# Fitting a nanobody to an aromatic patch with an acidic rim

The site on the KINB signaling pathway activation protein from Bacillales poses a mixed chemical problem. Its helices display aromatic rings next to acidic side chains, so a binder has to cover a greasy surface without stranding the nearby polar groups away from water.

Target sequence: MAVILGLQELQKEKQLKFERRLLRELSIDDMKGRIQRYFGQDFMEVLVEGYFDVAIEAFLLGANYSKFGYYGESVDDVRARCFKEEKFLIDTLFNFILYWREVTANNAFDEGLFYCCEGFVGEWWQDGFKTGEKRYKMKLH

Starting nanobody (VHH): QLQLVESGGGLVQAGGSMRLSCAASRNIGRFIVGWHRQAPGKQRELVAKIYDEYTAYADSVKGRFTISRDNTKNTVYLQMNSLKVEDTAVYYCAAFDLRANRIYWGQGTQVTVSS

Modelled complex:
């Protein structure tokens, strides 16, 4: 029992160290620039930390699944493996933005905003995937 | 697994002041917290929101109501000044947790403004 709990703690610590190394490649300026590119005039400075949280989670999602790409699966197949997690991030960002905006007129789906959220999350996922593959190659040497 | 408890409601005369409190069962410093109200026969409407240091208000309460937060007590306040009979409603605290993609609601506290 105690040995099993110790192994789980060690695996969690290794995962956190891996994630910290990956996140060292992110910059605040790059994240802000991507927010502006996808959301433009709808960029809301007050929500920037929420955008950062979602970007980081999307990047780590791609990186954590990149091992399947290293072992031969296509990017599209790997992305399909984590479709539910990616969708959750897209929906989360969408709802976060809508909740801050007054929703007095809007029970309707905002298709334009949703597509921006989808593109934003997807691009961060792809960057994480590429970065994670690169690091797996380096570790195997 | 967030609980929100409103307090501070009651009866007040028009022109008076009242402060509502929303106490959270855990840290909500990274949540969007808001006050909503529902008057008899009307739809629930936003009154004020706070996220980090930023606040937003409905037009009907601007200049009269102030939302604030004390993170050491996990509590958000609504200071209501220059109260009008039209402010009579049940006031609800709500908190949006980005990480859970979920809104938590309190049970509400009645505010009654008499002329």
């Amino acid at each position: 029992m105690a040995v099993i709990l110790g192994l789980q703690e060690l695996q969690k610590e290794k995962q956190l160290k891996f994630e910290r190394r990956l996140l060292r490649e992110l910059s605040i300026d790059d994240m802000k620039g991507r927010i502006q590119r996808y959301f433009g005039q709808d960029f809301m400075e007050v929500l920037v930390e929420g955008y950062f949280d979602v970007a980081i989670e999307a990047f780590l999602l791609g990186a954590n699944y990149s091992k399947f790409g290293y072992y031969g699966e296509s990017v599209d197949d790997v992305r399909a493996r984590c479709f539910k997690e990616e969708k959750f991030l897209i929906d989360t960002l969408f709802n976060f933005i809508l909740y801050w905006r007054e929703v007095t007129a809007n029970n309707a789906f905002d298709e334009g905003l949703f597509y921006c959220c989808e593109g934003f999350v997807g691009e961060w996922w792809q960057d994480g995937f590429k970065t994670g593959e690169k690091r797996y190659k380096m570790k195997l040497h | 697994q967030l609980q929100l408890v409103e307090s501070g409601g009651g009866l007040v005369q028009a022109g008076g002041s009242m402060r509502l409190s929303c106490a959270a069962s855990r840290n909500i410093g990274r949540f969007i917290v808001g006050w909503h109200r529902q008057a008899p026969g009307k739809q629930r409407e936003l009154v004020a929101k706070i996220y980090d240091e930023y606040t937003a208000y409905a037009d009907s309460v601007k200049g009269r109501f102030t939302i604030s937060r004390d993170n050491t007590k996990n509590t958000v306040y609504l200071q209501m000044n220059s109260l009008k009979v039209e402010d009579t409603a049940v006031y609800y605290c709500a908190a949006f947790d980005l990480r859970a993609n979920r809104i938590y609601w309190g049970q509400g506290t009645q505010v009654t403004v008499s002329s």

All structures and binding outcomes here are in silico predictions from a model, not measurements. Numbering is sequential along each chain and follows no antibody scheme.

At the start, binder I32 in CDR1 and Y51, Y54 and A56 in CDR2 gather around target W100. In CDR3, binder F96 and I103 lie against target Y99, while binder L98 meets the target's own F96. Binder R30, K49 and N101 supply polar contacts. Each trial mutates the running best and is compared with it.

## CDR3 along the target helices

Trial 1, N101Q/I103L, ranks worse than the start. Binder N101 rests against target F88 and T92 and hydrogen-bonds to target N95, while binder I103 touches target Y99. The variant has no reliable pose from which to read new contacts. Glutamine's extra methylene may misplace the amide, but the two mutations cannot be separated here.

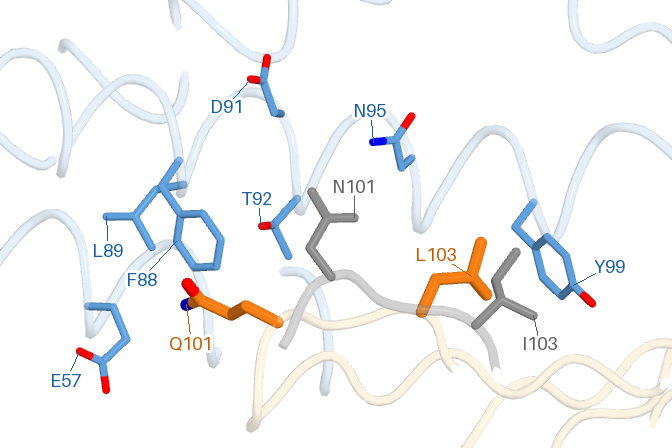
N101Q/I103L, with old side chains in gray, new ones in orange, and target residues including F88, T92, N95 and Y99 in blue. These views use one predicted model apiece and draw its polar contacts as dashes; a bond that most other predictions lack is treated as absent in the text.

Trial 2, L98F, gives a predicted loss. The binder's leucine fits against target G50, T92 and F96, and the model cannot place the phenylalanine variant with confidence. A glycine leaves a hollow on a helix, and this one plausibly suits a branched aliphatic tip better than a rigid ring.

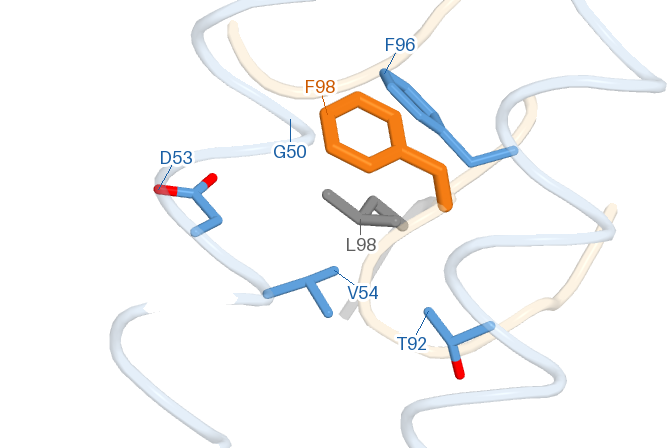
L98F laid onto the earlier design's pose, beside target G50, D53, V54, T92 and F96.

## Around the target's tryptophan

With A56I/I103L in trial 3, the modelled interface improves, and both mutations are carried forward. Binder position 56 still touches target W100, and binder position 103 still touches target Y99. Elsewhere, binder K49 gains a hydrogen bond to the target E102 backbone and binder L98 reaches target V54, while framework residue L46 loses contact with target E102. Isoleucine offers the indole more nonpolar surface than alanine, a reasonable explanation, though either mutation could contribute.

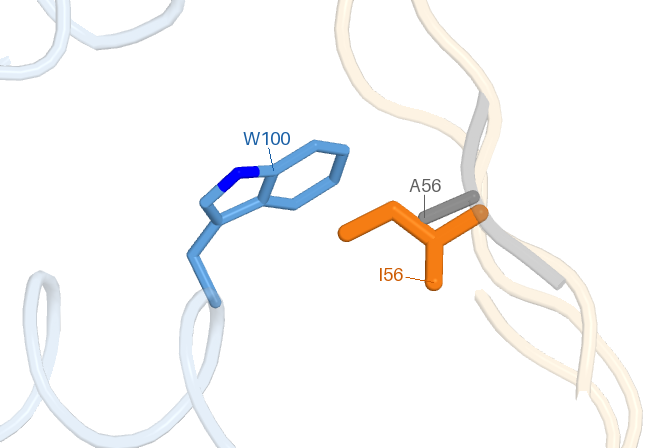
A56I beside target W100.

Trial 4, Y51F/F96D, is predicted to bind far worse. Binder Y51 nestles among target V46, L47, F96 and W100, and binder F96 covers target N95, F96 and Y99. No dependable pose emerges for the variant. Putting a carboxylate against aromatic rings looks costly, although the missing tyrosine hydroxyl may matter too.

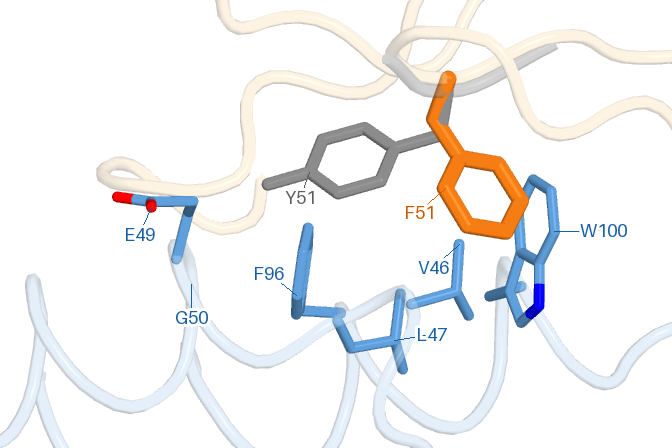
Y51F superimposed on the earlier design's pose, with target residues including V46, L47, F96 and W100.

Trial 5 makes the single mutation I32V and brings a large predicted loss. Valine touches target F96, Y99 and W100 just as isoleucine does, but binder L98 no longer reaches target V54. The likely lesson is that one carbon fewer can loosen the fit in an aromatic cluster even when the neighbors stay the same.

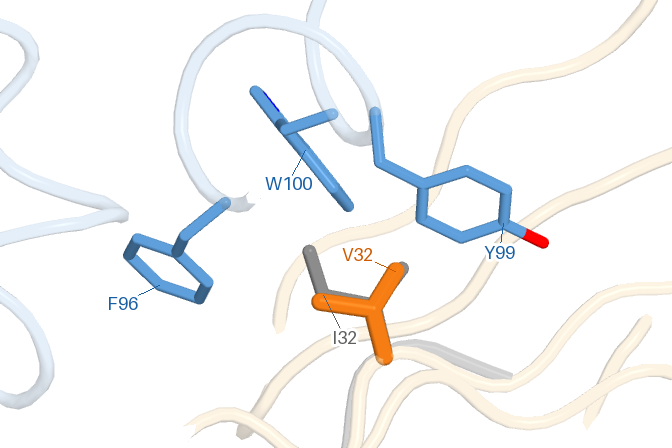
I32V against target F96, Y99 and W100.

## The edges of the footprint

Trial 6, D97E, ranks better and becomes the running best. Neither aspartate nor glutamate at this CDR3 position keeps a consistent contact with the target, and the charge is unchanged. The contacts do not explain the gain.

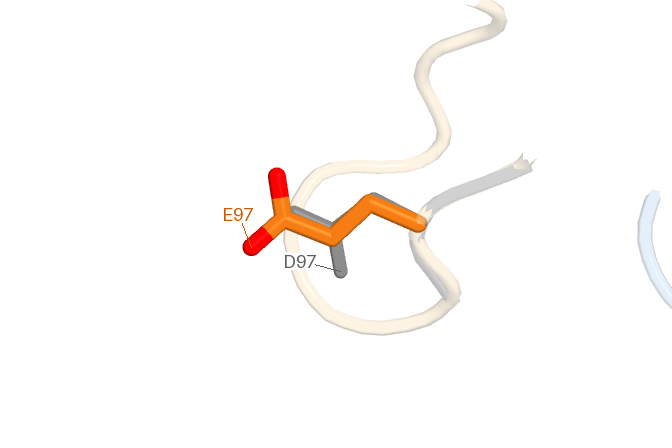
D97E, with no target residue near enough to be drawn.

In trial 7, I50W/R99E, the modelled interface deteriorates sharply. In the running best, CDR3 residue R99 forms salt bridges with target D53 and E57; glutamate loses them and only grazes target F88. Binder position 50 in CDR2 just brushes target W100 before and after. Reversing a charge beside the acidic rim is the obvious suspect, but the bulky tryptophan could also disturb CDR2.

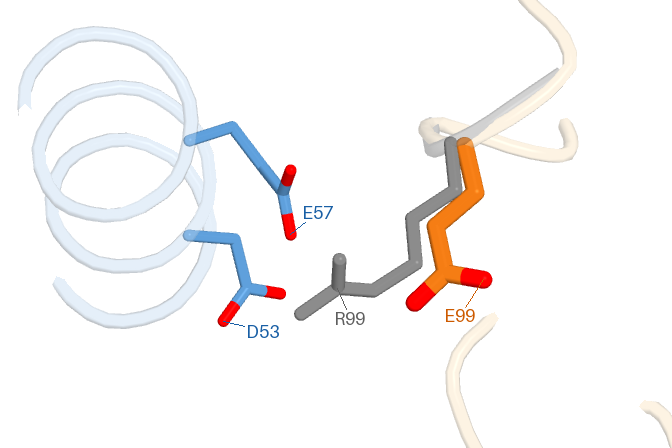
R99E with target D53 and E57.

Trial 8, A94L/N101Q, ranks far worse. Binder A94, at the base of CDR3, has only glancing contact with target Y99, while binder N101 holds its hydrogen bond to target N95. The variant's placement is uncertain. Both trials containing N101Q lose, which casts suspicion on the longer amide, though leucine might also crowd the loop's base.

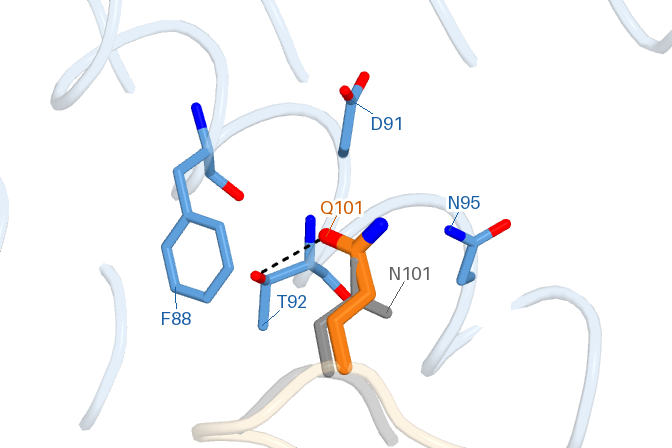
N101Q among target F88, D91, T92 and N95.

Trial 9, F31M/A100G, yields a predicted gain, and both mutations join the running best. Binder position 31 in CDR1 has no persistent target contact with either side chain, and binder position 100 in CDR3 skims target F88 either way. Glycine might let CDR3 turn more comfortably, but the contacts offer no explanation and neither mutation is tested alone.

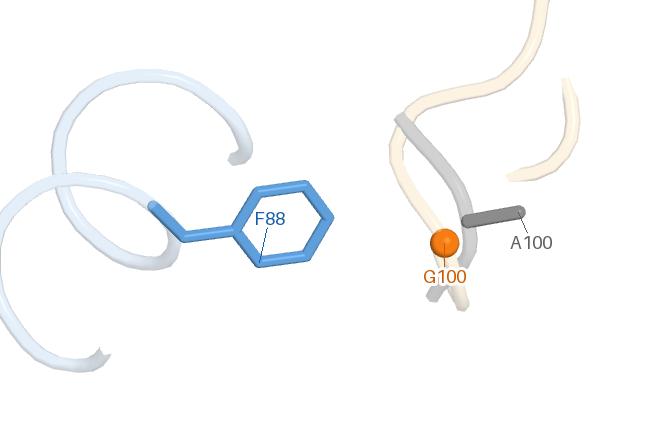
A100G near target F88.

## CDR2 and CDR3 across the aromatic patch

Trial 10, Y54D/I56A, produces a large predicted loss. Binder Y54 lies against target V46 and W100, whereas aspartate keeps only V46. Alanine at binder position 56 scarcely reaches target W100, and binder K49 loses its hydrogen bond to the target E102 backbone. Both mutations take nonpolar cover off the same indole, which probably accounts for the result.

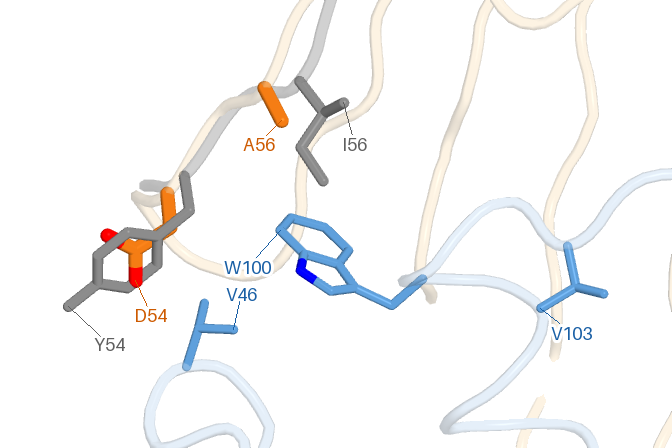
Y54D/I56A with target V46, W100 and V103.

Y54F/L103P, in trial 11, is predicted to bind much worse. The phenylalanine retains target V46 and W100, and the proline still meets target Y99, but binder N101 no longer sits against target F88 and T92. Proline restricts the backbone and lacks an amide hydrogen, so it may distort this stretch of CDR3. A cost from Y54F remains possible.

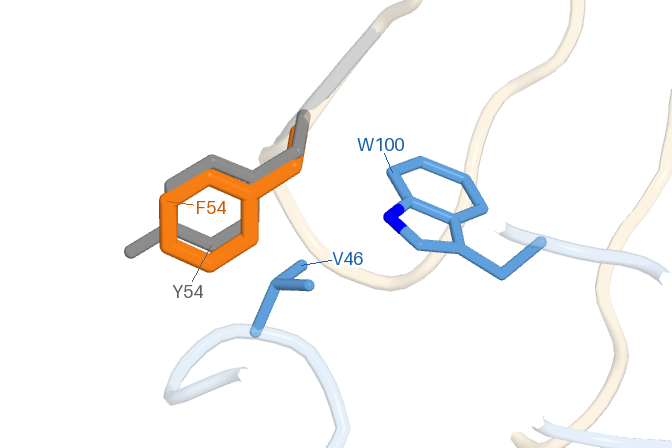
Y54F beside target V46 and W100.

Trial 12, I56M/N101H, ranks far below the running best. It replaces both the isoleucine on target W100 and the asparagine bonded to target N95, and the resulting pose is too uncertain to interpret. Histidine may fit poorly where a small amide sits, and flexible methionine may cover the indole less firmly.

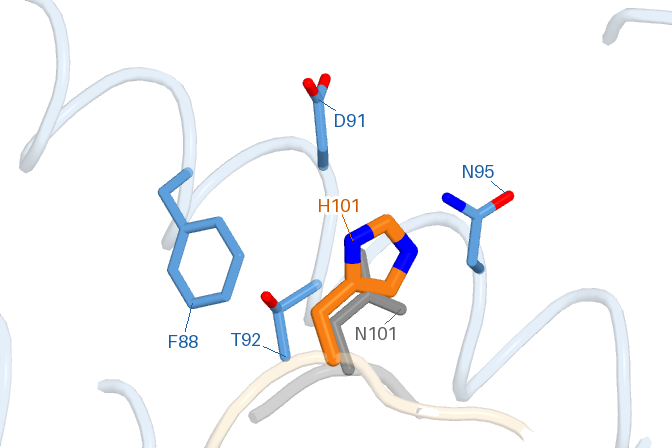
N101H with target F88, D91, T92 and N95.

## The target backbone and neighboring hydrophobic contacts

The modelled interface deteriorates greatly with I32F/K49R in trial 13. In the running best, binder K49 lies along target W100 and hydrogen-bonds to the backbone of target Y99, W100 and E102, while binder I32 fills the aromatic cluster. The variant gives no trustworthy pose. Arginine keeps the charge, but its flat guanidinium may not suit carbonyls gathered around a compact ammonium group, and phenylalanine may overfill the cluster.

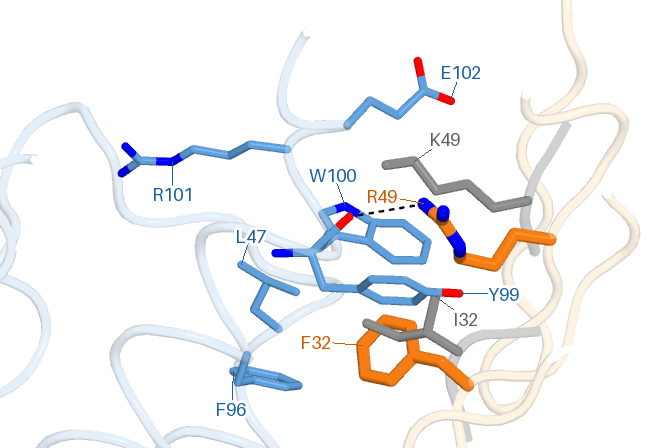
I32F/K49R with target residues including F96, Y99, W100 and E102.

Trial 14, K49L/L98Y, also brings a large predicted loss. Leucine's side chain cannot donate the lysine's hydrogen bonds, and tyrosine needs more room than binder L98 occupies against target G50, D53, V54, T92 and F96. With no reliable pose these remain inferences, though the second agrees with L98F.

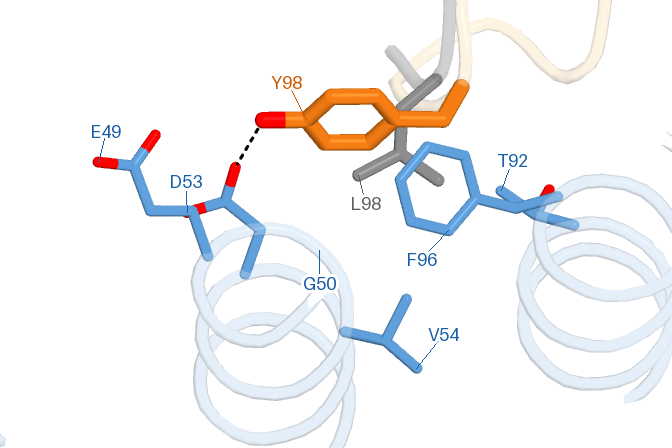
L98Y with target E49, G50, D53, V54, T92 and F96.

Trial 15, I50T/Y54F, ranks worse. Binder position 50 still only brushes target W100, and the ring at binder position 54 keeps target V46 and W100, so the contacts leave the loss unexplained. Threonine might support CDR2 less well, or the tyrosine hydroxyl might be useful.

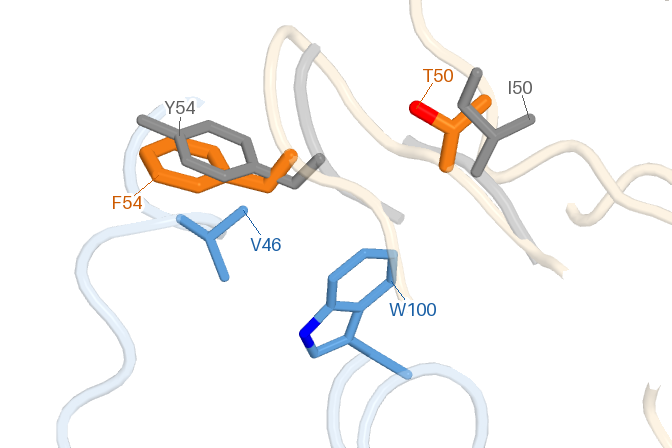
I50T/Y54F near target V46 and W100.

## CDR1 at the acidic rim

Trial 16, R30Y/I50L, is predicted to bind far worse. Binder R30 forms salt bridges with target E49 and D53, whereas tyrosine finds no lasting partner. Binder position 50 stays at the fringe of target W100. Binder K49 gains contact with target Y99 but loses its hydrogen bond to the target W100 backbone, and binder L98 leaves target V54. Lost charge pairing is the simplest reading, though I50L could shift the adjacent lysine.

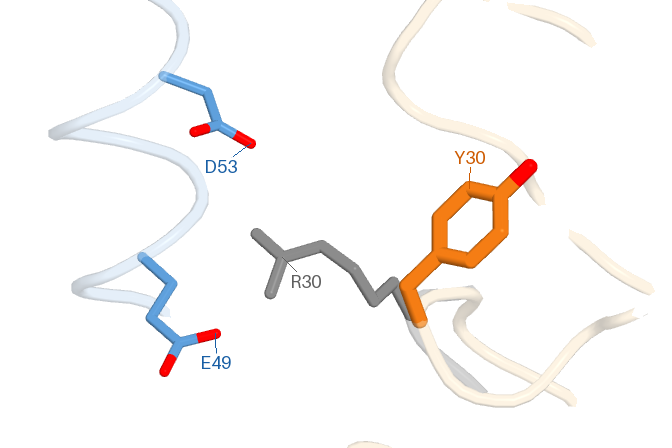
R30Y with target E49 and D53.

## The whole interface

The overall best is the design from trial 9. It carries F31M/A56I/D97E/A100G/I103L, ranks far better than the start and has a confidently predicted interface.

Final sequence: QLQLVESGGGLVQAGGSMRLSCAASRNIGRMIVGWHRQAPGKQRELVAKIYDEYTIYADSVKGRFTISRDNTKNTVYLQMNSLKVEDTAVYYCAAFELRGNRLYWGQGTQVTVSS

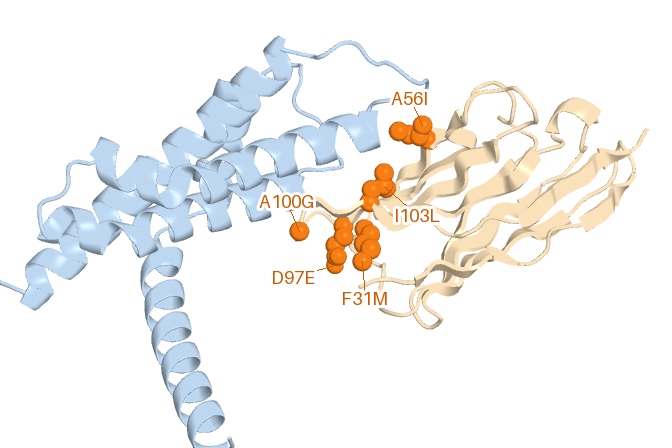
The final complex, with the target in pale blue, the binder in pale orange and the side chains that differ from the start as orange spheres.

The predictions favor closely fitted nonpolar cover over target F96, Y99 and W100. On the binder, that means isoleucine at 32 and 56, leucine at 98 and 103, and aromatic rings at 51, 54 and 96. Size matters in both directions, since I32V and L98F each give a predicted loss on their own.

Around that core, they favor binder K49 for the target's backbone carbonyls, binder N101 for target N95, and arginine at binder position 30, probably also 99, for the acidic rim. These preferences come from paired mutations and are less certain. Binder M31, E97 and G100 accompany predicted gains without a clear role in contact.

The changes to avoid, by these predictions, are acidic side chains on the aromatic patch, loss of positive charge facing the rim, larger residues at binder positions 98 and 101, and probably proline at binder position 103.